# Mutating a helical minibinder against a DUF6908 protein

The binder covers a stretch of β-sheet and neighbouring loops on a DUF6908 domain-containing protein from Halobacteria. This surface mixes acidic side chains with tyrosines and leucines, and includes a glycine-containing turn between strands.

Target sequence: MVKFRNIITSIVSQHGESIDSEFYLDIESDSDEIMDLSIERHGDELTICQYYLQRGDLMRDPEIRFRVESDGEWTPIAYRIDALNAYEYSTEGLDIDDVLETWAENLRSQGFLDS

Starting binder, 74 residues: KSPEEMLKILREFVAKNPEYRYKFQIFKWALRMRTKILEKAEKGEATEEEIEEYALALERYADAIREMREIALQ

Co-folded model of the target and the binder:
């Protein structure tokens, strides 16, 4: 979680926004192999999504919504992957730290964060 | 309006209307694919399969694309 939170916060800052403010970022990739990234903050909800095209169908892989708690922790409450027809939701939080660790590594290797 | 101008307008719209973010991504994809297909066709490199897949996707998403274009052109 900490690695993912740090990477997203840095990406948002690079694009001139603050993680704690209202914003919508649509970050395009230059490569057919690298998927566009959207990051948006509305109230205490933060939604992060990557999109790809599969034979003319636009797919979310993944879309994750967080509730940002008053202490600054991010609680993942919704998780969607269109290709798997998977959707999970829990106001109590989802146990997806392994997904977030992998996604943080992928975002760095895909070039969304200047190193 | 250029594609870049339309996308800028739509990003500002989606920032205020988050329920449209998926339709916006569809519209952006449609513009990107149109550009790619036109470039390939100009070079004689577009296959019938690529053209047909693009046309089917446009038909599938026609309403979303029309809606987003109308918003961008207001």
């Amino acid at each position: 979680m900490v690695k993912f939170r740090n990477i997203i916060t840095s990406i948002v800052s690079q694009h001139g926004e603050s993680i704690d403010s209202e914003f919508y970022l649509d970050i395009e990739s230059d490569s057919d192999e690298i998927m566009d990234l959207s990051i948006e903050r509305h109230g205490d909800e933060l939604t992060i999504c990557q999109y790809y095209l599969q034979r003319g169908d636009l797919m979310r892989d993944p879309e994750i919504r967080f509730r940002v708690e008053s202490d600054g922790e991010w609680t993942p409450i919704a998780y969607r992957i269109d290709a798997l027809n998977a959707y999970e939701y829990s106001t109590e939080g989802l146990d997806i730290d392994d997904v977030l660790e992998t996604w943080a590594e992928n975002l760095r290797s895909q070039g969304f964060l200047d190193s | 309006k250029s594609p870049e101008e339309m996308l800028k307008i739509l990003r500002e719209f989606v920032a205020k209307n988050p329920e449209y973010r998926y339709k916006f991504q569809i519209f952006k994809w449609a513009l990107r694919m149109r550009t790619k297909i036109l470039e390939k066709a100009e070079k004689g490199e577009a296959t019938e399969e690529e053209i047909e897949e693009y046309a089917l996707a446009l038909e599938r998403y026609a309403d979303a694309i029309r809606e987003m274009r109308e918003i961008a052109l207001q």

All structures and binding outcomes here are computed, not measured. Each mutant is built on the baseline, the best design so far, and compared with it. Residues belong to the binder unless identified as the target's.

## A57L

A57, in helix 3, rests against G56 in the target's turn. In silico, the A57L variant's affinity improves greatly, and it becomes the baseline. Leucine keeps that contact, while W29 gains target Y52 and E53 hydrogen-bonds to the backbone of target R55. The larger side chain probably fills space left beside the glycine.

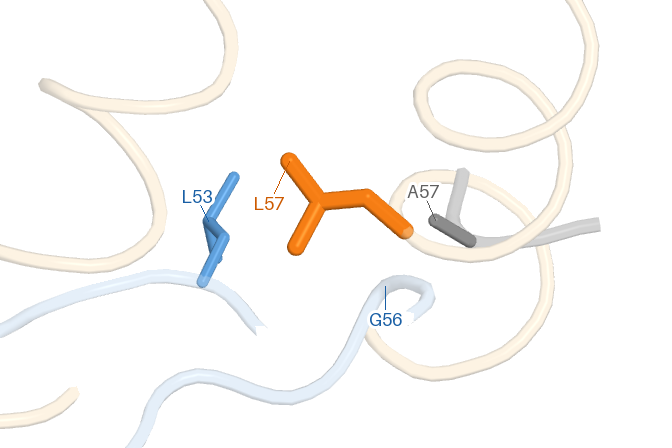
A57L beside target L53 and G56, with the old side chain gray, the new one orange and target residues blue. Only one of the repeated predictions is pictured each time, with dashes for its possible hydrogen bonds; the description keeps to bonds found in a majority of the models.

## Y22K

Y22, in helix 2, lies against target L58 and R60 and hydrogen-bonds to that leucine's backbone. Adding Y22K is predicted to make binding much weaker. Lysine keeps only the packing against the leucine. Losing the ring and its hydrogen bond, with positive charge added near the target's arginine, probably explains the decline.

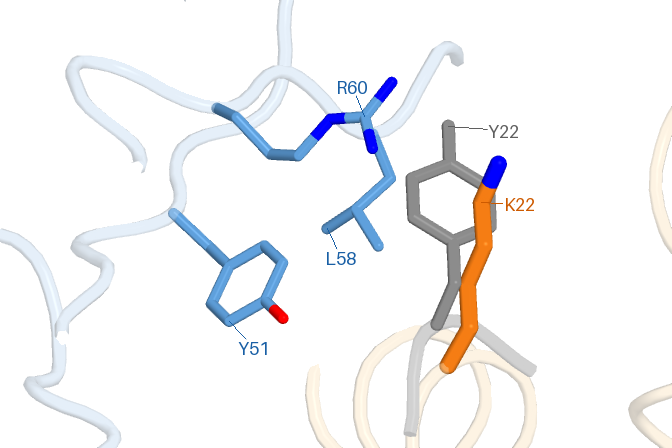
Y22K with target Y51, L58 and R60.

## A15G and M33F

A15, in helix 1, grazes target Y24 and H42, while M33, in helix 2, meets target L53. With both mutations, the modelled complex seems about as tightly bound, and neither is kept. The contacts are essentially unchanged, suggesting tolerant positions.

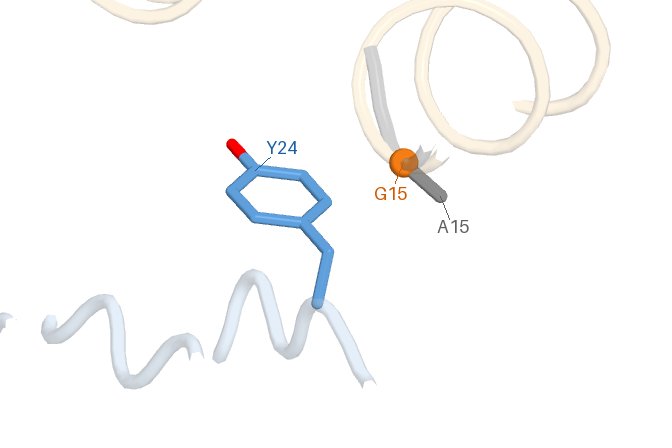
A15G near target Y24.

## K28R

K28, in helix 2, lies along target D26 and E28 and forms salt bridges with target D26 and D36. The K28R variant's computed affinity declines sharply. Arginine pairs with all these acids, but R11 loses its bridge to target E28, and R11 and F24 stop packing against target D26. The broader guanidinium group may disturb its neighbours despite conserving the charge.

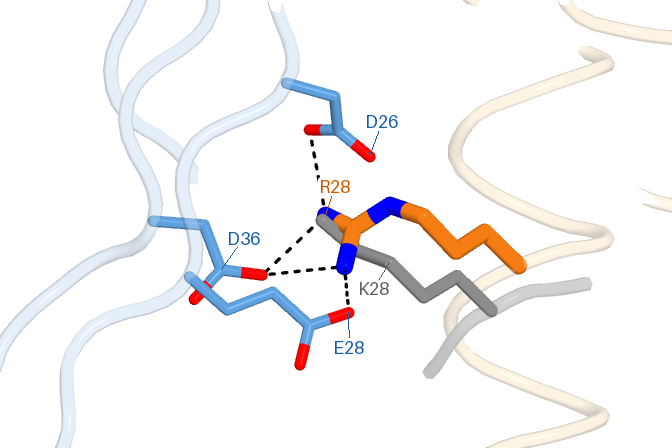
K28R among target D26, E28 and D36.

## Q25W and L57T

Q25, in helix 2, hydrogen-bonds to target Y24 and D26 and touches target Y51; L57 covers target G56. Adding this pair is expected to make binding much weaker. Tryptophan spreads over target S38, C49, Y51 and L58 but loses the bond to the aspartate, while threonine touches target L53 instead of the glycine. Either change could be responsible.

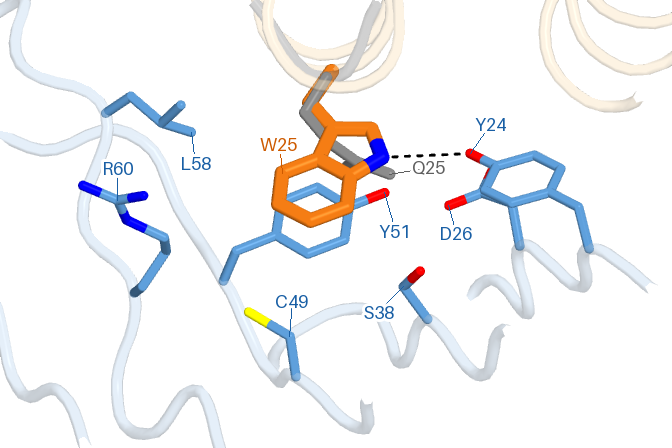
Q25W with target Y24, D26, S38, C49, Y51, L58 and R60.

## V14F

V14, in helix 1, sits against target Y24. With V14F, the predicted complex seems more loosely bound. Phenylalanine keeps that contact and reaches target E40, but R11 loses its salt bridges to target D26 and E28. The extra bulk may shift helix 1 away from those acids.

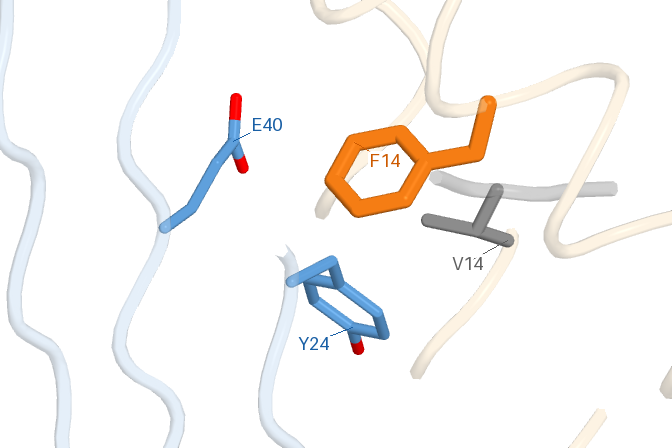
V14F beside target Y24 and E40.

## F24L and Q25Y

In helix 2, F24 covers target Y24 and D26, to which Q25 hydrogen-bonds. In silico, this mutant's affinity falls far below the baseline's. Leucine retains only target Y24, while tyrosine lies against target C49, Y51, L58 and R60 and bonds to target E63. Both positions lose target D26, as does R11, a plausible cost that cannot be assigned to either mutation alone.

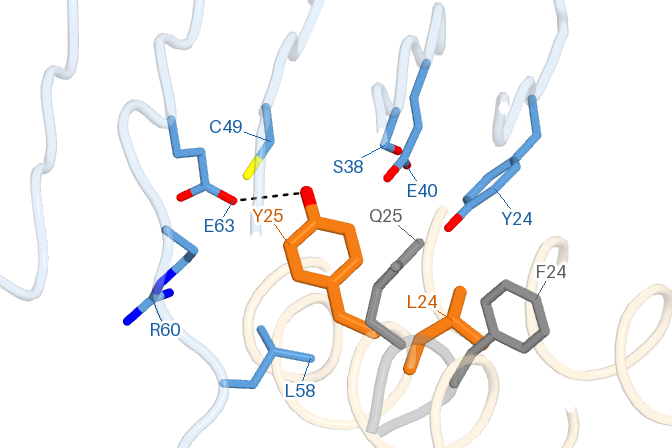
Q25Y and F24L with target Y24, S38, E40, C49, L58, R60 and E63.

## R32K and Y61K

R32, in helix 2, pairs with target E28 and D36; Y61, in helix 3, hydrogen-bonds to the backbone of target L58. Adding both lysines is predicted to weaken binding greatly. K32 bridges only to the aspartate, and K61 merely skims target G56 and D57. Each gives up a polar interaction, so both may contribute.

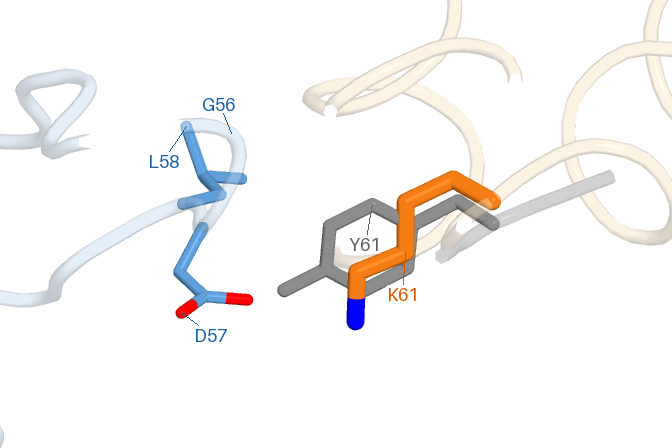
Y61K near target G56, D57 and L58.

## E53D

E53, in helix 3, touches target L53 and R55 and bonds to the latter's backbone. With E53D, the modelled complex seems about as tightly bound, and the baseline stands. Aspartate and the neighbouring E52 form salt bridges with target R55, perhaps offsetting the lost hydrogen bond.

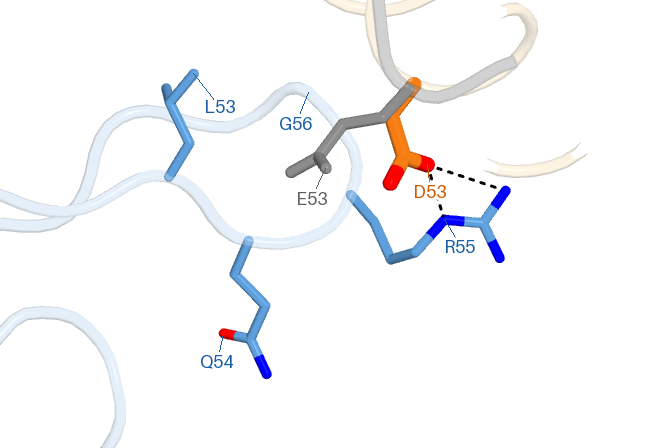
E53D with target L53, Q54, R55 and G56.

## R32K and L57F

R32 bridges target E28 and D36, and L57 rests on target G56. This variant's computed affinity declines relative to the baseline. Lysine again loses the glutamate, phenylalanine adds target L53, and I26 loses target L58. The missing salt bridge or crowding by the ring could be the cause, but neither mutation is tested alone.

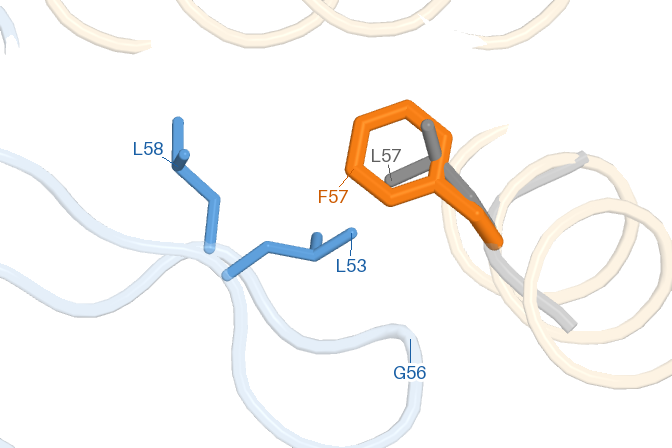
L57F beside target L53, G56 and L58.

## F24N

F24 lays its ring against target Y24 and D26. Adding F24N is expected to make binding much weaker. Asparagine scarcely reaches the tyrosine, and R11 loses its bridges to target D26 and E28. The ring probably supports this charged network as well as providing packing.

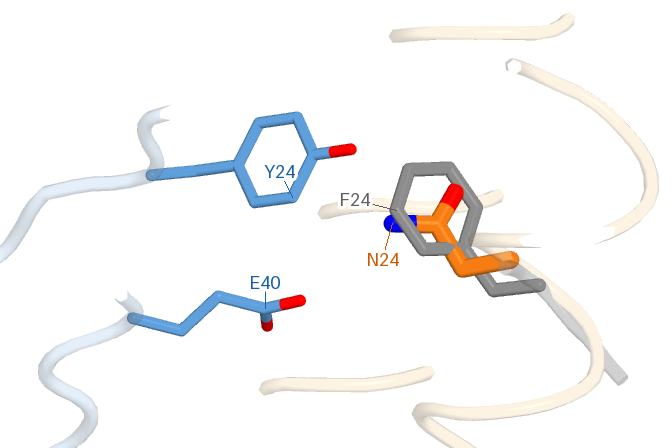
F24N near target Y24 and E40, with the old binder overlaid on the new pose.

## Q25W

Q25, the hydrogen-bond partner of target Y24 and D26, now changes alone. With Q25W, the predicted complex seems far more loosely bound, even without L57T. Tryptophan again packs broadly but loses the bond to target D26, and Y22 loses its bond to the backbone of target L58. The site appears to suit a compact polar group better than a large ring.

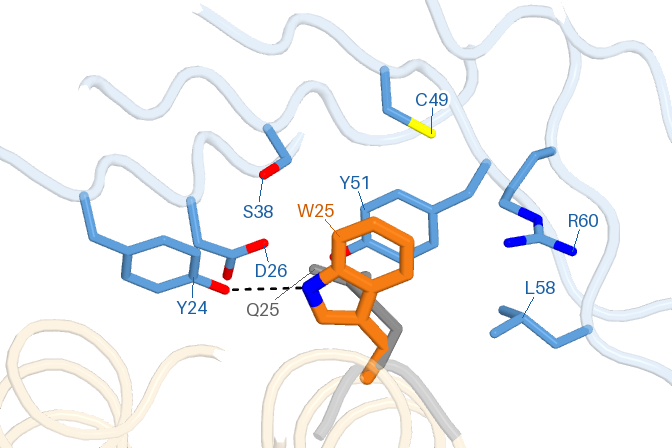
Q25W among target Y24, D26, S38, C49, Y51, L58 and R60.

## R21K and I26V

In helix 2, R21 pairs with target E40 and I26 touches target L58. In silico, this variant's affinity improves, and both mutations join the baseline. Lysine bridges target E40 and E63, while valine keeps the leucine contact. The added charge pairing may help, though this mutant does not separate the two changes.

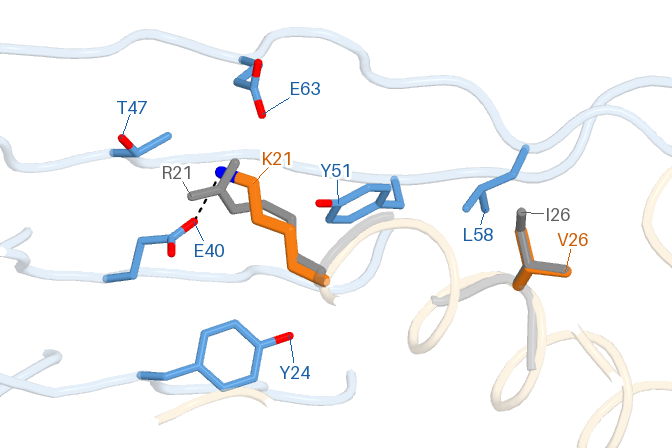
R21K and I26V with target Y24, E40, T47, Y51, L58 and E63.

## K21Q and W29F

K21 bridges target E40 and E63, while W29, further along helix 2, covers target Y52, L53 and L58. Adding this pair is predicted to make binding tighter, and the mutant becomes the baseline. Glutamine trades the salt bridges for hydrogen bonds to target Y24, S38 and E40. Phenylalanine keeps tryptophan's partners and adds target D36 and Y51. The gain could reflect the amide's bonding, a better-seated ring, or both.

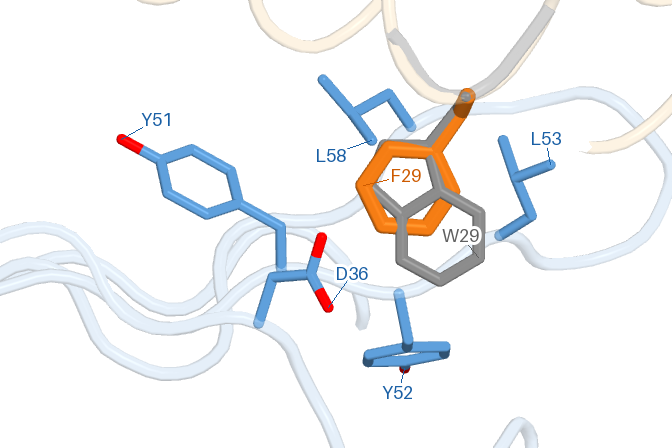
W29F with target D36, Y51, Y52, L53 and L58.

## Y61V

Y61 hydrogen-bonds to the backbone of target L58. With Y61V, the modelled complex seems much more loosely bound. Valine makes no lasting contact, and F29 loses target Y52 and L53. Tyrosine's reach and hydroxyl probably anchor helix 3, consistent with the earlier mutant containing Y61K.

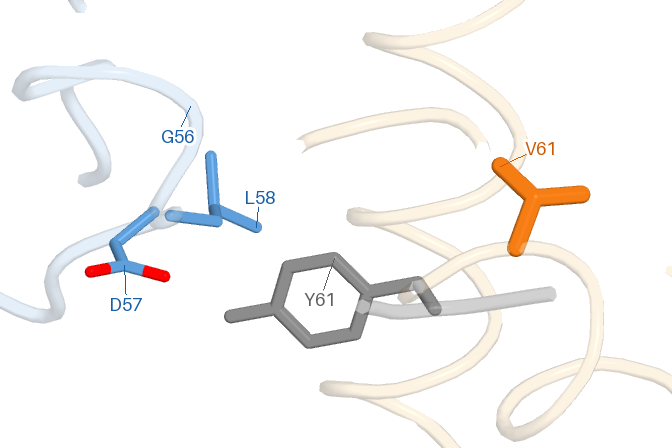
Y61V near target G56, D57 and L58.

## V26I

V26 touches target L58, and this mutation restores the starting residue. The V26I variant's computed affinity is on par with the baseline's, so valine stays. Isoleucine makes the same contact. This hints that R21K drove the earlier gain, although positions 21 and 29 have since changed.

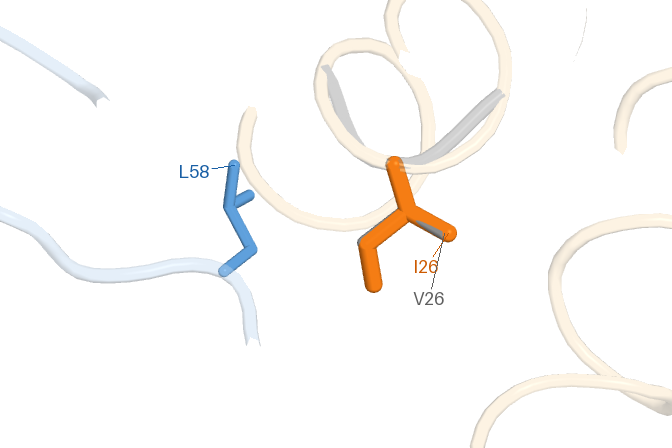
V26I beside target L58.

## K36R and L56W

K36, in helix 2, pairs with D32 in a target loop; L56, in helix 3, brushes target R55 and G56. Adding both mutations is expected to weaken binding. Arginine keeps the salt bridge and tryptophan remains peripheral, but E53 loses its backbone bonds to the target's turn and Q21 its bond to target E40. These indirect losses may explain the decline, whichever mutation causes them.

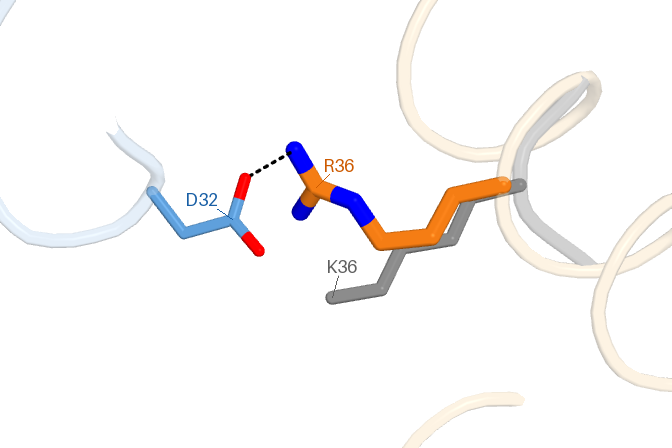
K36R with target D32.

## L57I

L57 now contacts target L53 and G56. With L57I, the predicted complex seems about as tightly bound, and leucine is retained. Isoleucine has the same partners, though M33 loses target L53. Aliphatic size appears to matter more here than branching.

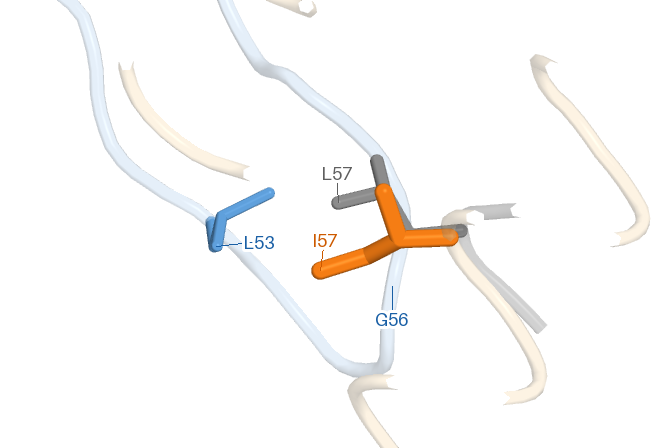
L57I beside target L53 and G56.

## F29M and R60Y

F29 contacts target D36, Y51, Y52, L53 and L58, while the binder's R60, in helix 3, pairs with target D57. In silico, this variant's affinity drops far below the baseline's. Its binding geometry cannot be modelled reliably, so contacts offer no explanation, and the mutations' separate effects are unknown.

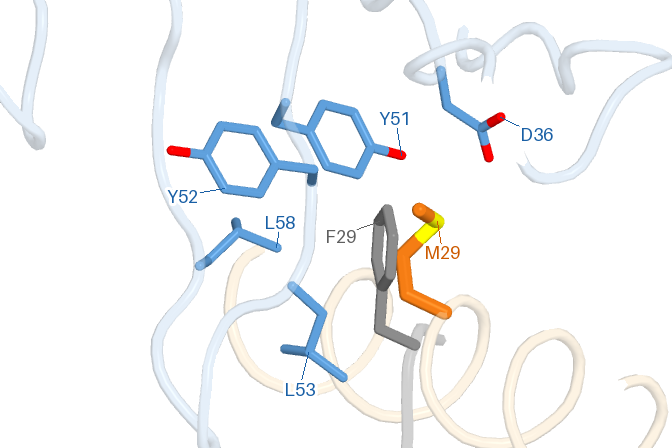
F29M with target D36, Y51, Y52, L53 and L58.

## The resulting design

The best design overall carries R21Q, I26V, W29F and A57L. It is predicted to bind far more tightly than the starting binder, through a confidently modelled interface.

Final sequence: KSPEEMLKILREFVAKNPEYQYKFQVFKFALRMRTKILEKAEKGEATEEEIEEYALLLERYADAIREMREIALQ

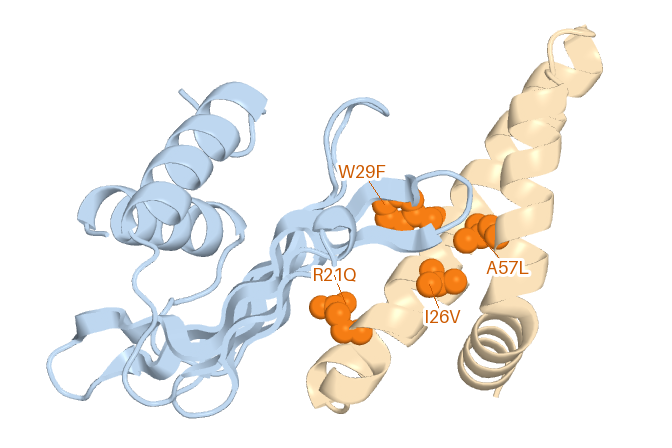
The final complex, with the target pale blue, the binder pale orange and side chains that differ from the start as orange spheres.

## What this target wants from a binder

On the sheet, the predictions favor well-fitted polar groups. R11, K28 and R32 supply positive charge to the cluster of target D26, E28 and D36, supported by the F24 ring and the Q25 amide. Glutamine also suits position 21, at least alongside F29.

Around the turn, they favor hydrophobic packing and hydrogen bonds to backbone. Leucine or isoleucine at 57 covers target L53 and G56, F29 spans the adjoining strands, and Y22 and Y61 bond to the backbone of target L58. Positions 15, 26, 33 and 53 appear to tolerate the changes tried.

The predictions argue against large rings at 14 and 25, arginine at 28, and removing the rings at 22, 24 and 61. In these models, a side chain that gains contacts of its own often weakens binding when its neighbours lose their salt bridges or hydrogen bonds.